# Side-chain swaps in a minibinder against an Actinomycetes carrier domain-containing protein

The target is a carrier domain-containing protein from Actinomycetes.

Target sequence: MLTNTPTARIIEEEIRVLLADTLDDDPIGPDDRFGDLGLNSLMLARLVIALEDETGLDPFSGDTSIVDVHTVGDLVGAYERALASRDEQPEPTEDAS

Starting binder: SSPEDRAAFMRFAEPMGKLLAILDKKMKNGEEITLEDIDKIIDVLKEGAKDNPKNDVLRDWYLYVKKLRGKPGVENSKIIKLAIDTLKLMVFN

Structure prediction before any mutation:
Amino acid sequence: MLTNTPTARIIEEEIRVLLADTLDDDPIGPDDRFGDLGLNSLMLARLVIALEDETGLDPFSGDTSIVDVHTVGDLVGAYERALASRDEQPEPTEDAS
Amino acid sequence: SSPEDRAAFMRFAEPMGKLLAILDKKMKNGEEITLEDIDKIIDVLKEGAKDNPKNDVLRDWYLYVKKLRGKPGVENSKIIKLAIDTLKLMVFN
């Protein structure tokens, strides 16, 4: 089972949209491989583009390579790490008030 | 797959891999992805699709990047950069 975070829910929803009529309502787990779900590389491009539009996060512009992302859990982890890195930058002027 | 099919795929994968490595470095250095860069991707995909006519994913990538190329403002766009990054999956997987 994927963790029940907002990021995991968004990713699961987008995968279900891309796979629509070919995917049952069974849970998507962190160990599910994209190929086993029926996602090819172009569908993964569409997924990542949609996720960047929805989250504003780009985990693959830095040290994380998309070629190392094999499972849904890998993808969730990449976005959660990108979110955590953004939150490590405190906003000194706004929080000082 | 046959030796002939593997050789045909490698004729695509080798030049694409070299091009993607150059473009990946440009993106990491903050350099712009130009229309010329996109046209190079399209040319490699076009030849790859011709050499690998049964490879539906390769043909669909060609058609997709060609469609993106026709959109105003595609150079250095977030969409083209994400497409380039995910295209690596065909070459390195």

All structures and binding effects here are model predictions, and experiments might show something different.

## D to E at position 56

Binder residue D56, in helix 3, had no steady contact with the target. With E there, the variant ranked about the same. The longer acid found no partner either, and the starting design remained the running best.

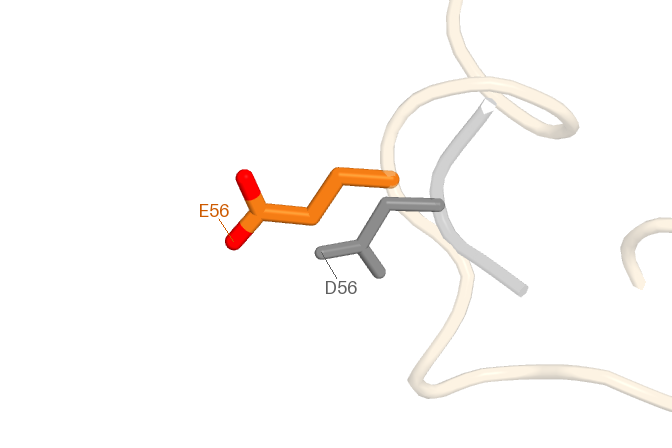
D to E at position 56, with the old side chain gray and the new one orange; target residues, blue in these close-ups, are too distant to appear here. Throughout, dashed lines are the polar contacts of just the one model drawn; only those that persist from model to model count as bonds in the text.

## M to Q at position 90

M90, in helix 4, only grazed target S41. The swap to Q was predicted to weaken binding and was dropped. The variant had no reliable pose, and so faint a contact hardly explains that. Perhaps the binder's own packing needed a nonpolar residue here.

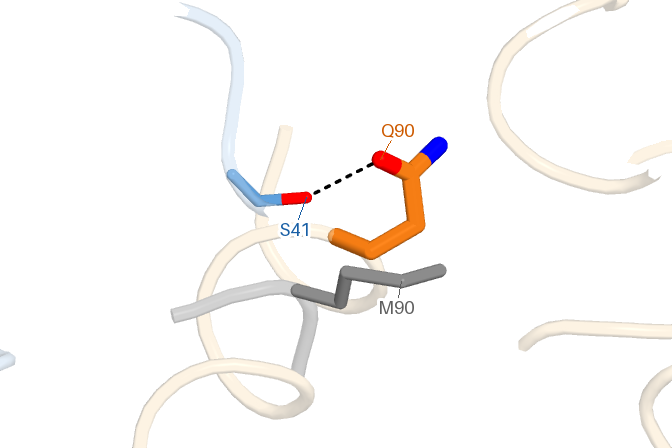
M to Q at position 90, beside target S41.

## Y to F at position 64

Y64, in helix 3, rested against target L42. The F variant was expected to be a stronger binder and became the running best.

F64 kept the L42 contact. Elsewhere, binder T86 gained target I66, while binder I79, L82 and L89 lost target I49, E52 and L44, respectively. Removing the hydroxyl probably suited the ring's greasy neighbor, since a partly buried polar group is costly without a hydrogen-bond partner.

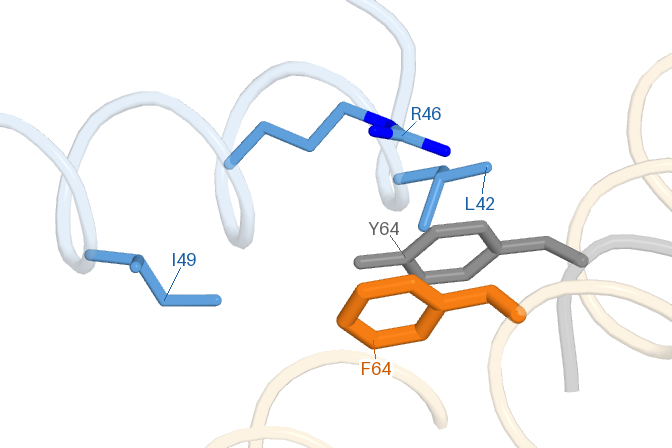
Y to F at position 64, with target L42, R46 and I49.

## F to V at position 64 and L to E at position 82

F64 lay against target L42, while L82, in helix 4, sat on target A45, V48 and I49. This variant ranked far lower and was discarded. No dependable pose emerged. Shrinking the ring and putting a charge on a hydrophobic patch were both plausible causes, and the pair could not separate them.

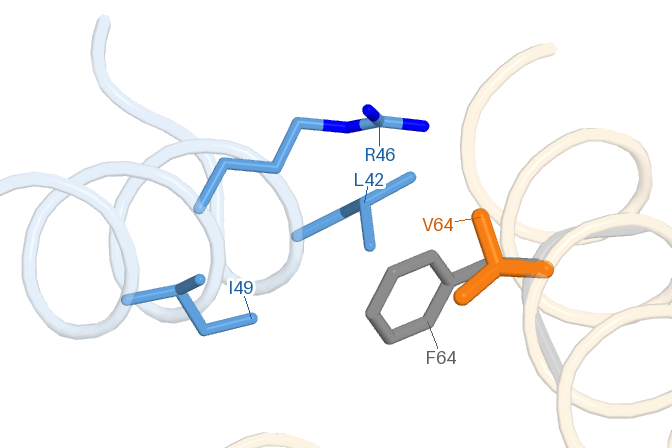
F to V at position 64, overlaid on the earlier pose, with target L42, R46 and I49.

## F to K at position 64

Here the ring touching target L42 gave way to a flexible, charged chain. Predicted binding was much weaker, so F stayed. The variant could not be placed with confidence. Lysine likely covered L42 poorly, and its charge may have been unwelcome near target R46.

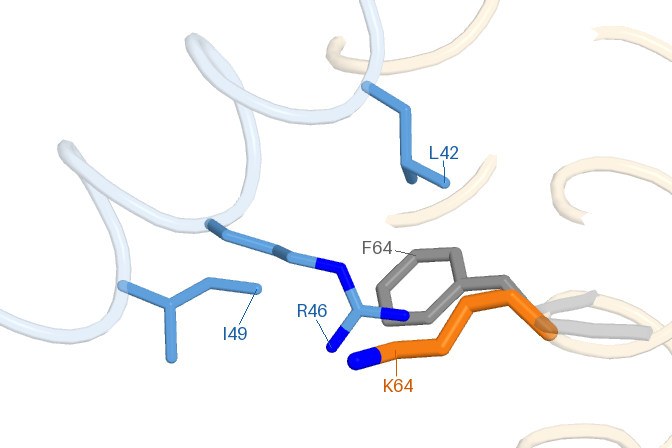
F to K at position 64, overlaid on the earlier pose, with target L42, R46 and I49.

## F to L at position 64

Leucine offered target L42 a nonpolar partner smaller than F64. It too was expected to give a far weaker binder and was set aside. With no reliable pose even for this swap, hydrophobicity alone seemed insufficient. The site apparently needed the size or flat face of an aromatic ring.

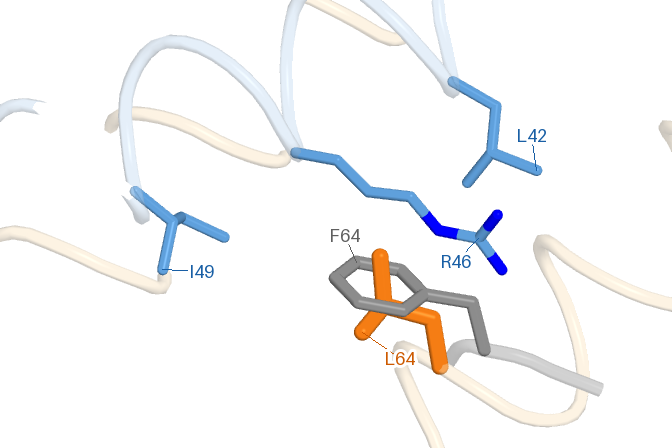
F to L at position 64, with target L42, R46 and I49.

## L to I at position 89

In the running best, L89 of helix 4 touched target V67. Isoleucine was predicted to strengthen binding and was carried forward.

I89 reached both I66 and V67 on the target, and binder I79 regained target I49. Branching closer to the backbone probably fitted this hydrophobic spot better, with no change in size.

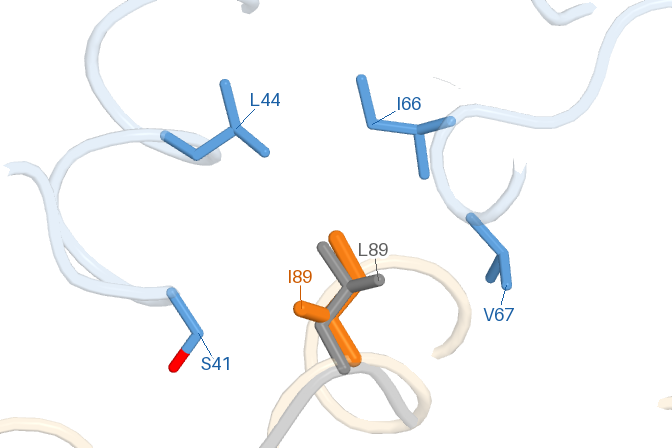
L to I at position 89, with target S41, L44, I66 and V67.

## D to V at position 60 and L to I at position 82

D60, in helix 3, brushed target L42, and L82 covered target A45, V48 and I49. Together the swaps ranked far lower, and neither was kept. The pose became uncertain. Both introduced beta-branched residues, which helices tend to accommodate less well, but this variant could not show which mattered.

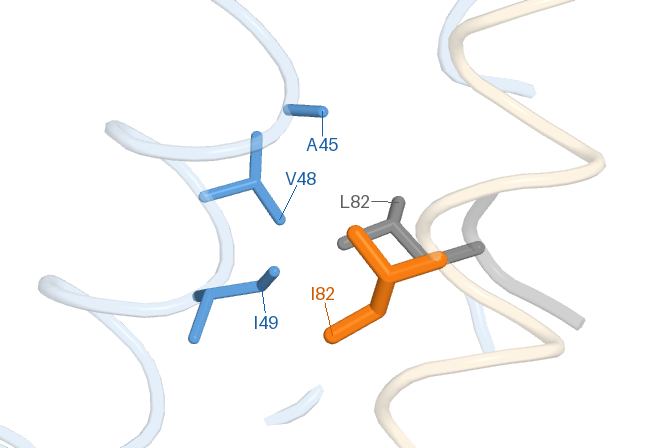
L to I at position 82, with target A45, V48 and I49.

## L to M at position 82

This swap put an unbranched chain where L82 met target A45, V48 and I49. The variant was expected to be a weaker binder, so leucine remained. M82 held V48 and I49 but traded A45 for target E52. That shift suggested a looser fit to the nonpolar face of the target helix.

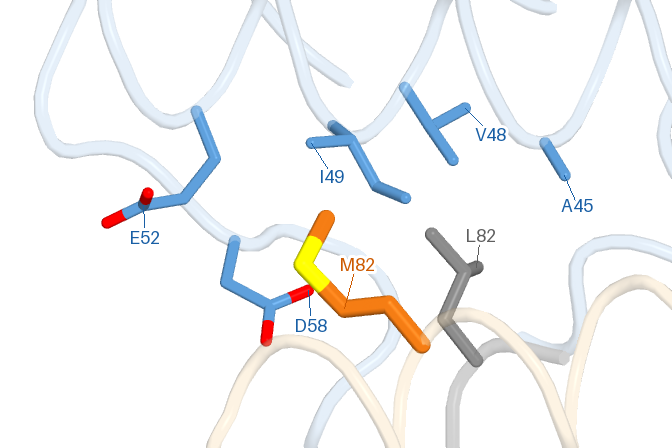
L to M at position 82, with target A45, V48, I49, E52 and D58.

## K to N at position 78

K78, in helix 4, formed salt bridges with target E52 and D58. Asparagine was predicted to weaken binding sharply and was not adopted. N78 managed only a hydrogen bond to D58. The short, neutral amide evidently could not replace a long cation between two acids.

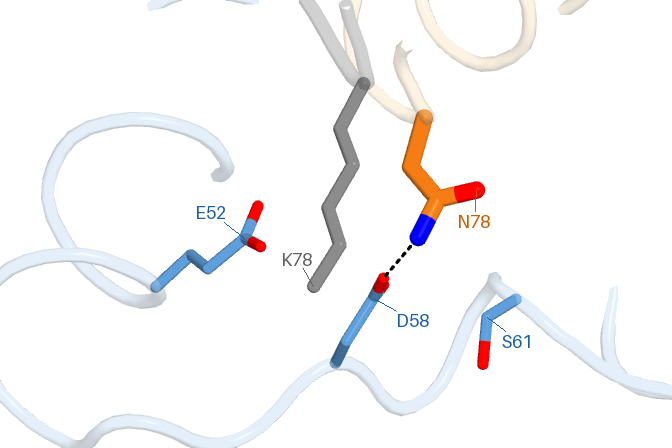
K to N at position 78, with target E52, D58 and S61.

## D to V at position 60

This time D60, with its faint touch on target L42, was changed alone. The variant ranked far below the running best and was dropped.

It had no trustworthy pose, so this swap alone could account for the earlier result with I82. The light contact did not explain the loss. Aspartate may have offered a favorable charge near target R46, or valine may have disturbed helix 3.

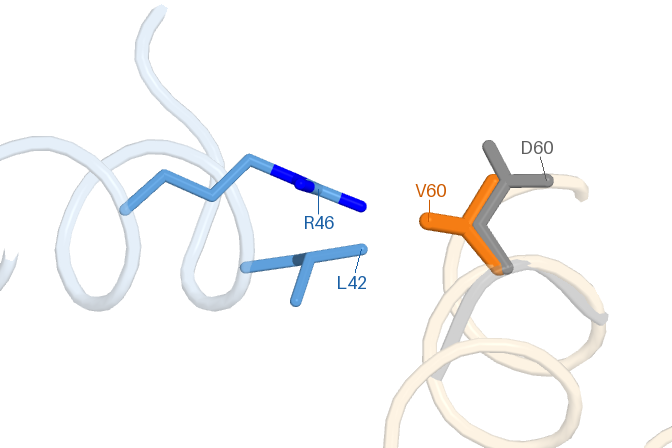
D to V at position 60, overlaid on the earlier pose, with target L42 and R46.

## K to E at position 78

This swap reversed the charge that paired with target E52 and D58. A much weaker binder was expected, and K78 stayed. No confident pose was found, probably because the new acid repelled the other two. Together with the asparagine result, this pointed to a need for positive charge.

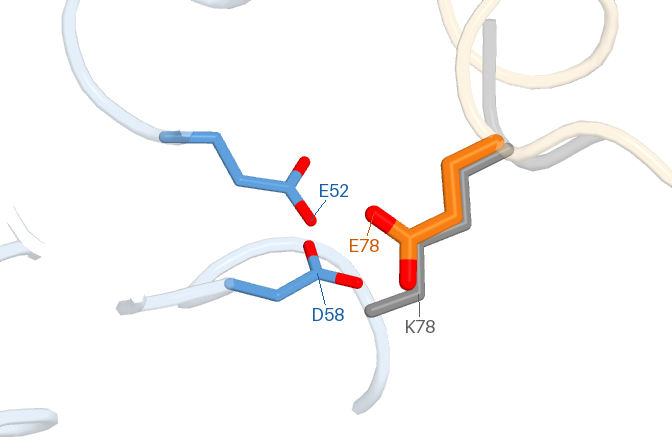
K to E at position 78, overlaid on the earlier pose, with target E52 and D58.

## W to L at position 61 and L to V at position 82

W61, in helix 3, hydrogen-bonded to target S41 and pressed against S41 and L42. L82 lay on target A45, V48 and I49. The double swap was predicted to weaken binding greatly and was discarded. The pose was unreliable. Both replacements were smaller and could have left gaps, though their effects were not separable here.

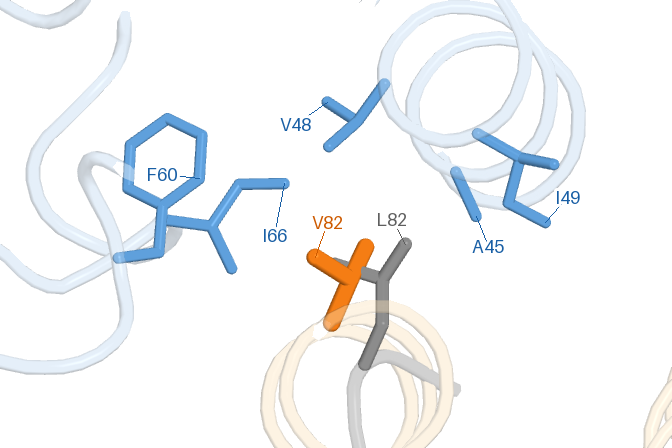
L to V at position 82, with target A45, V48, I49, F60 and I66.

## V to I at position 44 and I to L at position 89

Binder V44, in helix 2, had no steady target contact, whereas I89 touched target I66 and V67. The variant ranked lower, leaving the running best unchanged.

Binder I44 made no steady contact either, and L89 retained only V67. Losing I66 was the likelier cause, given the earlier single swap at 89, although an effect from position 44 remained possible.

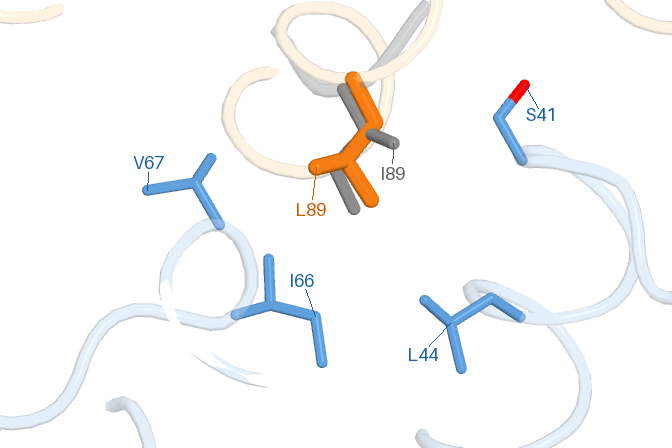
I to L at position 89, with target S41, L44, I66 and V67.

## L to F at position 82

An aromatic ring replaced the leucine on target A45, V48 and I49. Predicted binding fell steeply, and the swap was not kept.

F82 held A45 and V48, lost I49, and reached target F60 and I66. Meanwhile, binder T86 lost I66. The ring seemed to win its new contacts by displacing a better arrangement.

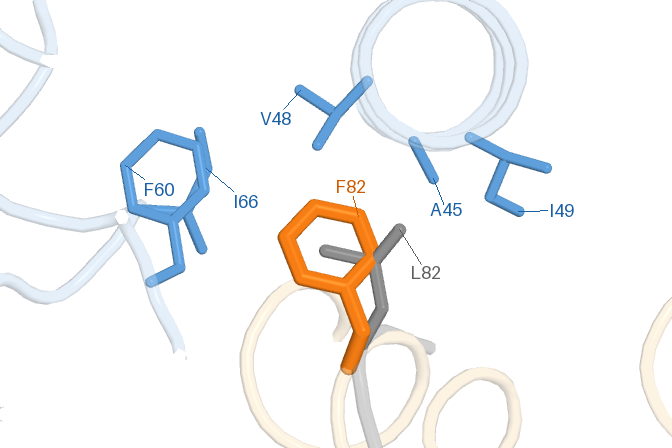
L to F at position 82, with target A45, V48, I49, F60 and I66.

## D to E at position 85 and M to L at position 90

Both helix 4 residues sat at the interface's edge: D85 skimmed target I66 and V67, and M90 grazed target S41. This variant was expected to be a stronger binder and became the running best.

E85 leaned on target F60 and I66 and hydrogen-bonded to the I66 backbone, while L90 still only grazed S41. Binder F64 also gained target I49, and L82 gained target E52. Glutamate's extra reach was a plausible explanation, but neither swap was tested alone.

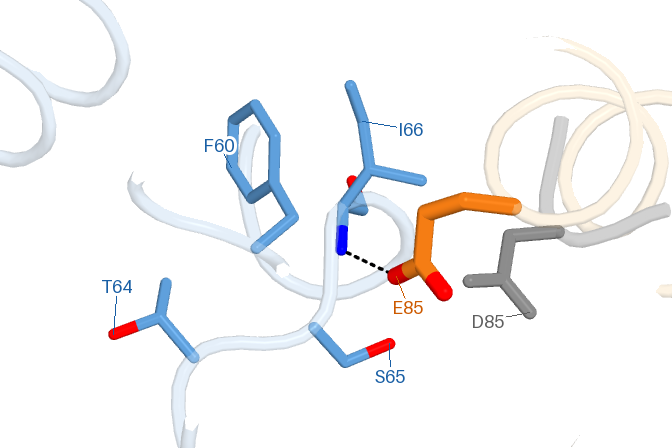
D to E at position 85, with target F60, T64, S65 and I66.

## A to V at position 83 and T to S at position 86

In helix 4, A83 had no steady target contact, and T86 nestled against target A45 and I66. The pair left predicted binding about the same and was not carried forward.

V83 found no partner, and S86 only brushed target S41, A45 and I66. Binder L82 gained target A45 and I89 gained target V67, while W61 lost packing against A45, and K78 and L82 lost packing against target E52. These shifts may have roughly canceled out.

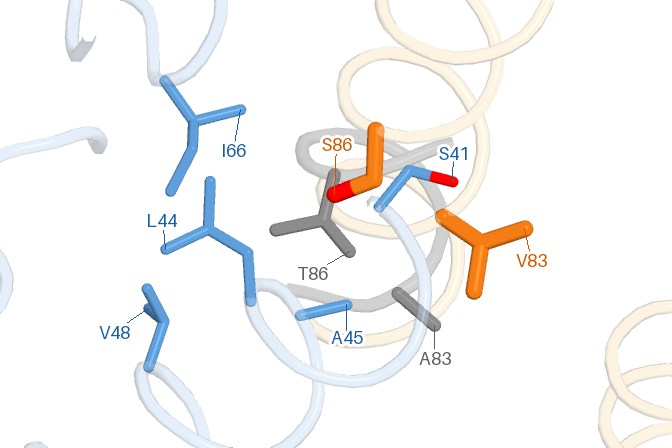
T to S at position 86 and A to V at position 83, with target S41, L44, A45, V48 and I66.

## W to L at position 61

W61 hydrogen-bonded to target S41 and covered S41, L42 and A45. With leucine as the only change, the variant ranked far lower and was dropped.

It lacked a credible pose, so this swap could account for the earlier result with V82. Leucine has neither the indole's broad surface nor its hydrogen-bond donor, and either loss may have mattered.

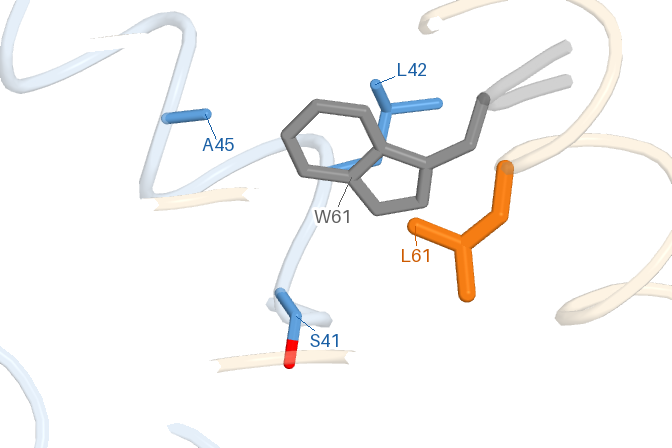
W to L at position 61, with target S41, L42 and A45.

## What the predictions favor

The overall best carried Y to F at position 64, D to E at position 85, L to I at position 89 and M to L at position 90. It ranked far higher than the start and had a confidently predicted interface.

Final binder: SSPEDRAAFMRFAEPMGKLLAILDKKMKNGEEITLEDIDKIIDVLKEGAKDNPKNDVLRDWYLFVKKLRGKPGVENSKIIKLAIETLKILVFN

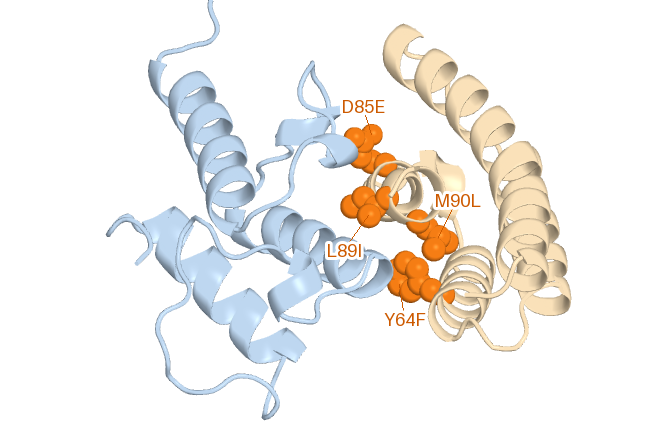
The final complex, with the target pale blue, the binder pale orange and the changed side chains as orange spheres.

On binder helix 3, the predictions favor two aromatic residues: W61 to cover target S41, L42 and A45 and hydrogen-bond to S41, and F64 against target L42, R46 and I49. D60 is worth keeping despite its slight contact.

On helix 4, they favor a positive K78 facing target E52, a leucine at 82 on target V48 and I49, and an isoleucine at 89, which finally met target S41, L44 and I66. E85, reaching the target's I66 backbone, and a nonpolar L90 were favored as a pair. Binder V57, I79 and T86 complete the interface.

The predictions argue against leucine in place of either ring, lysine at 64, valine at 60, asparagine or glutamate at 78, methionine or phenylalanine at 82, and glutamine at 90. On this largely hydrophobic surface, they favor side chains of matching shape, with a positive charge kept beside the target's acids.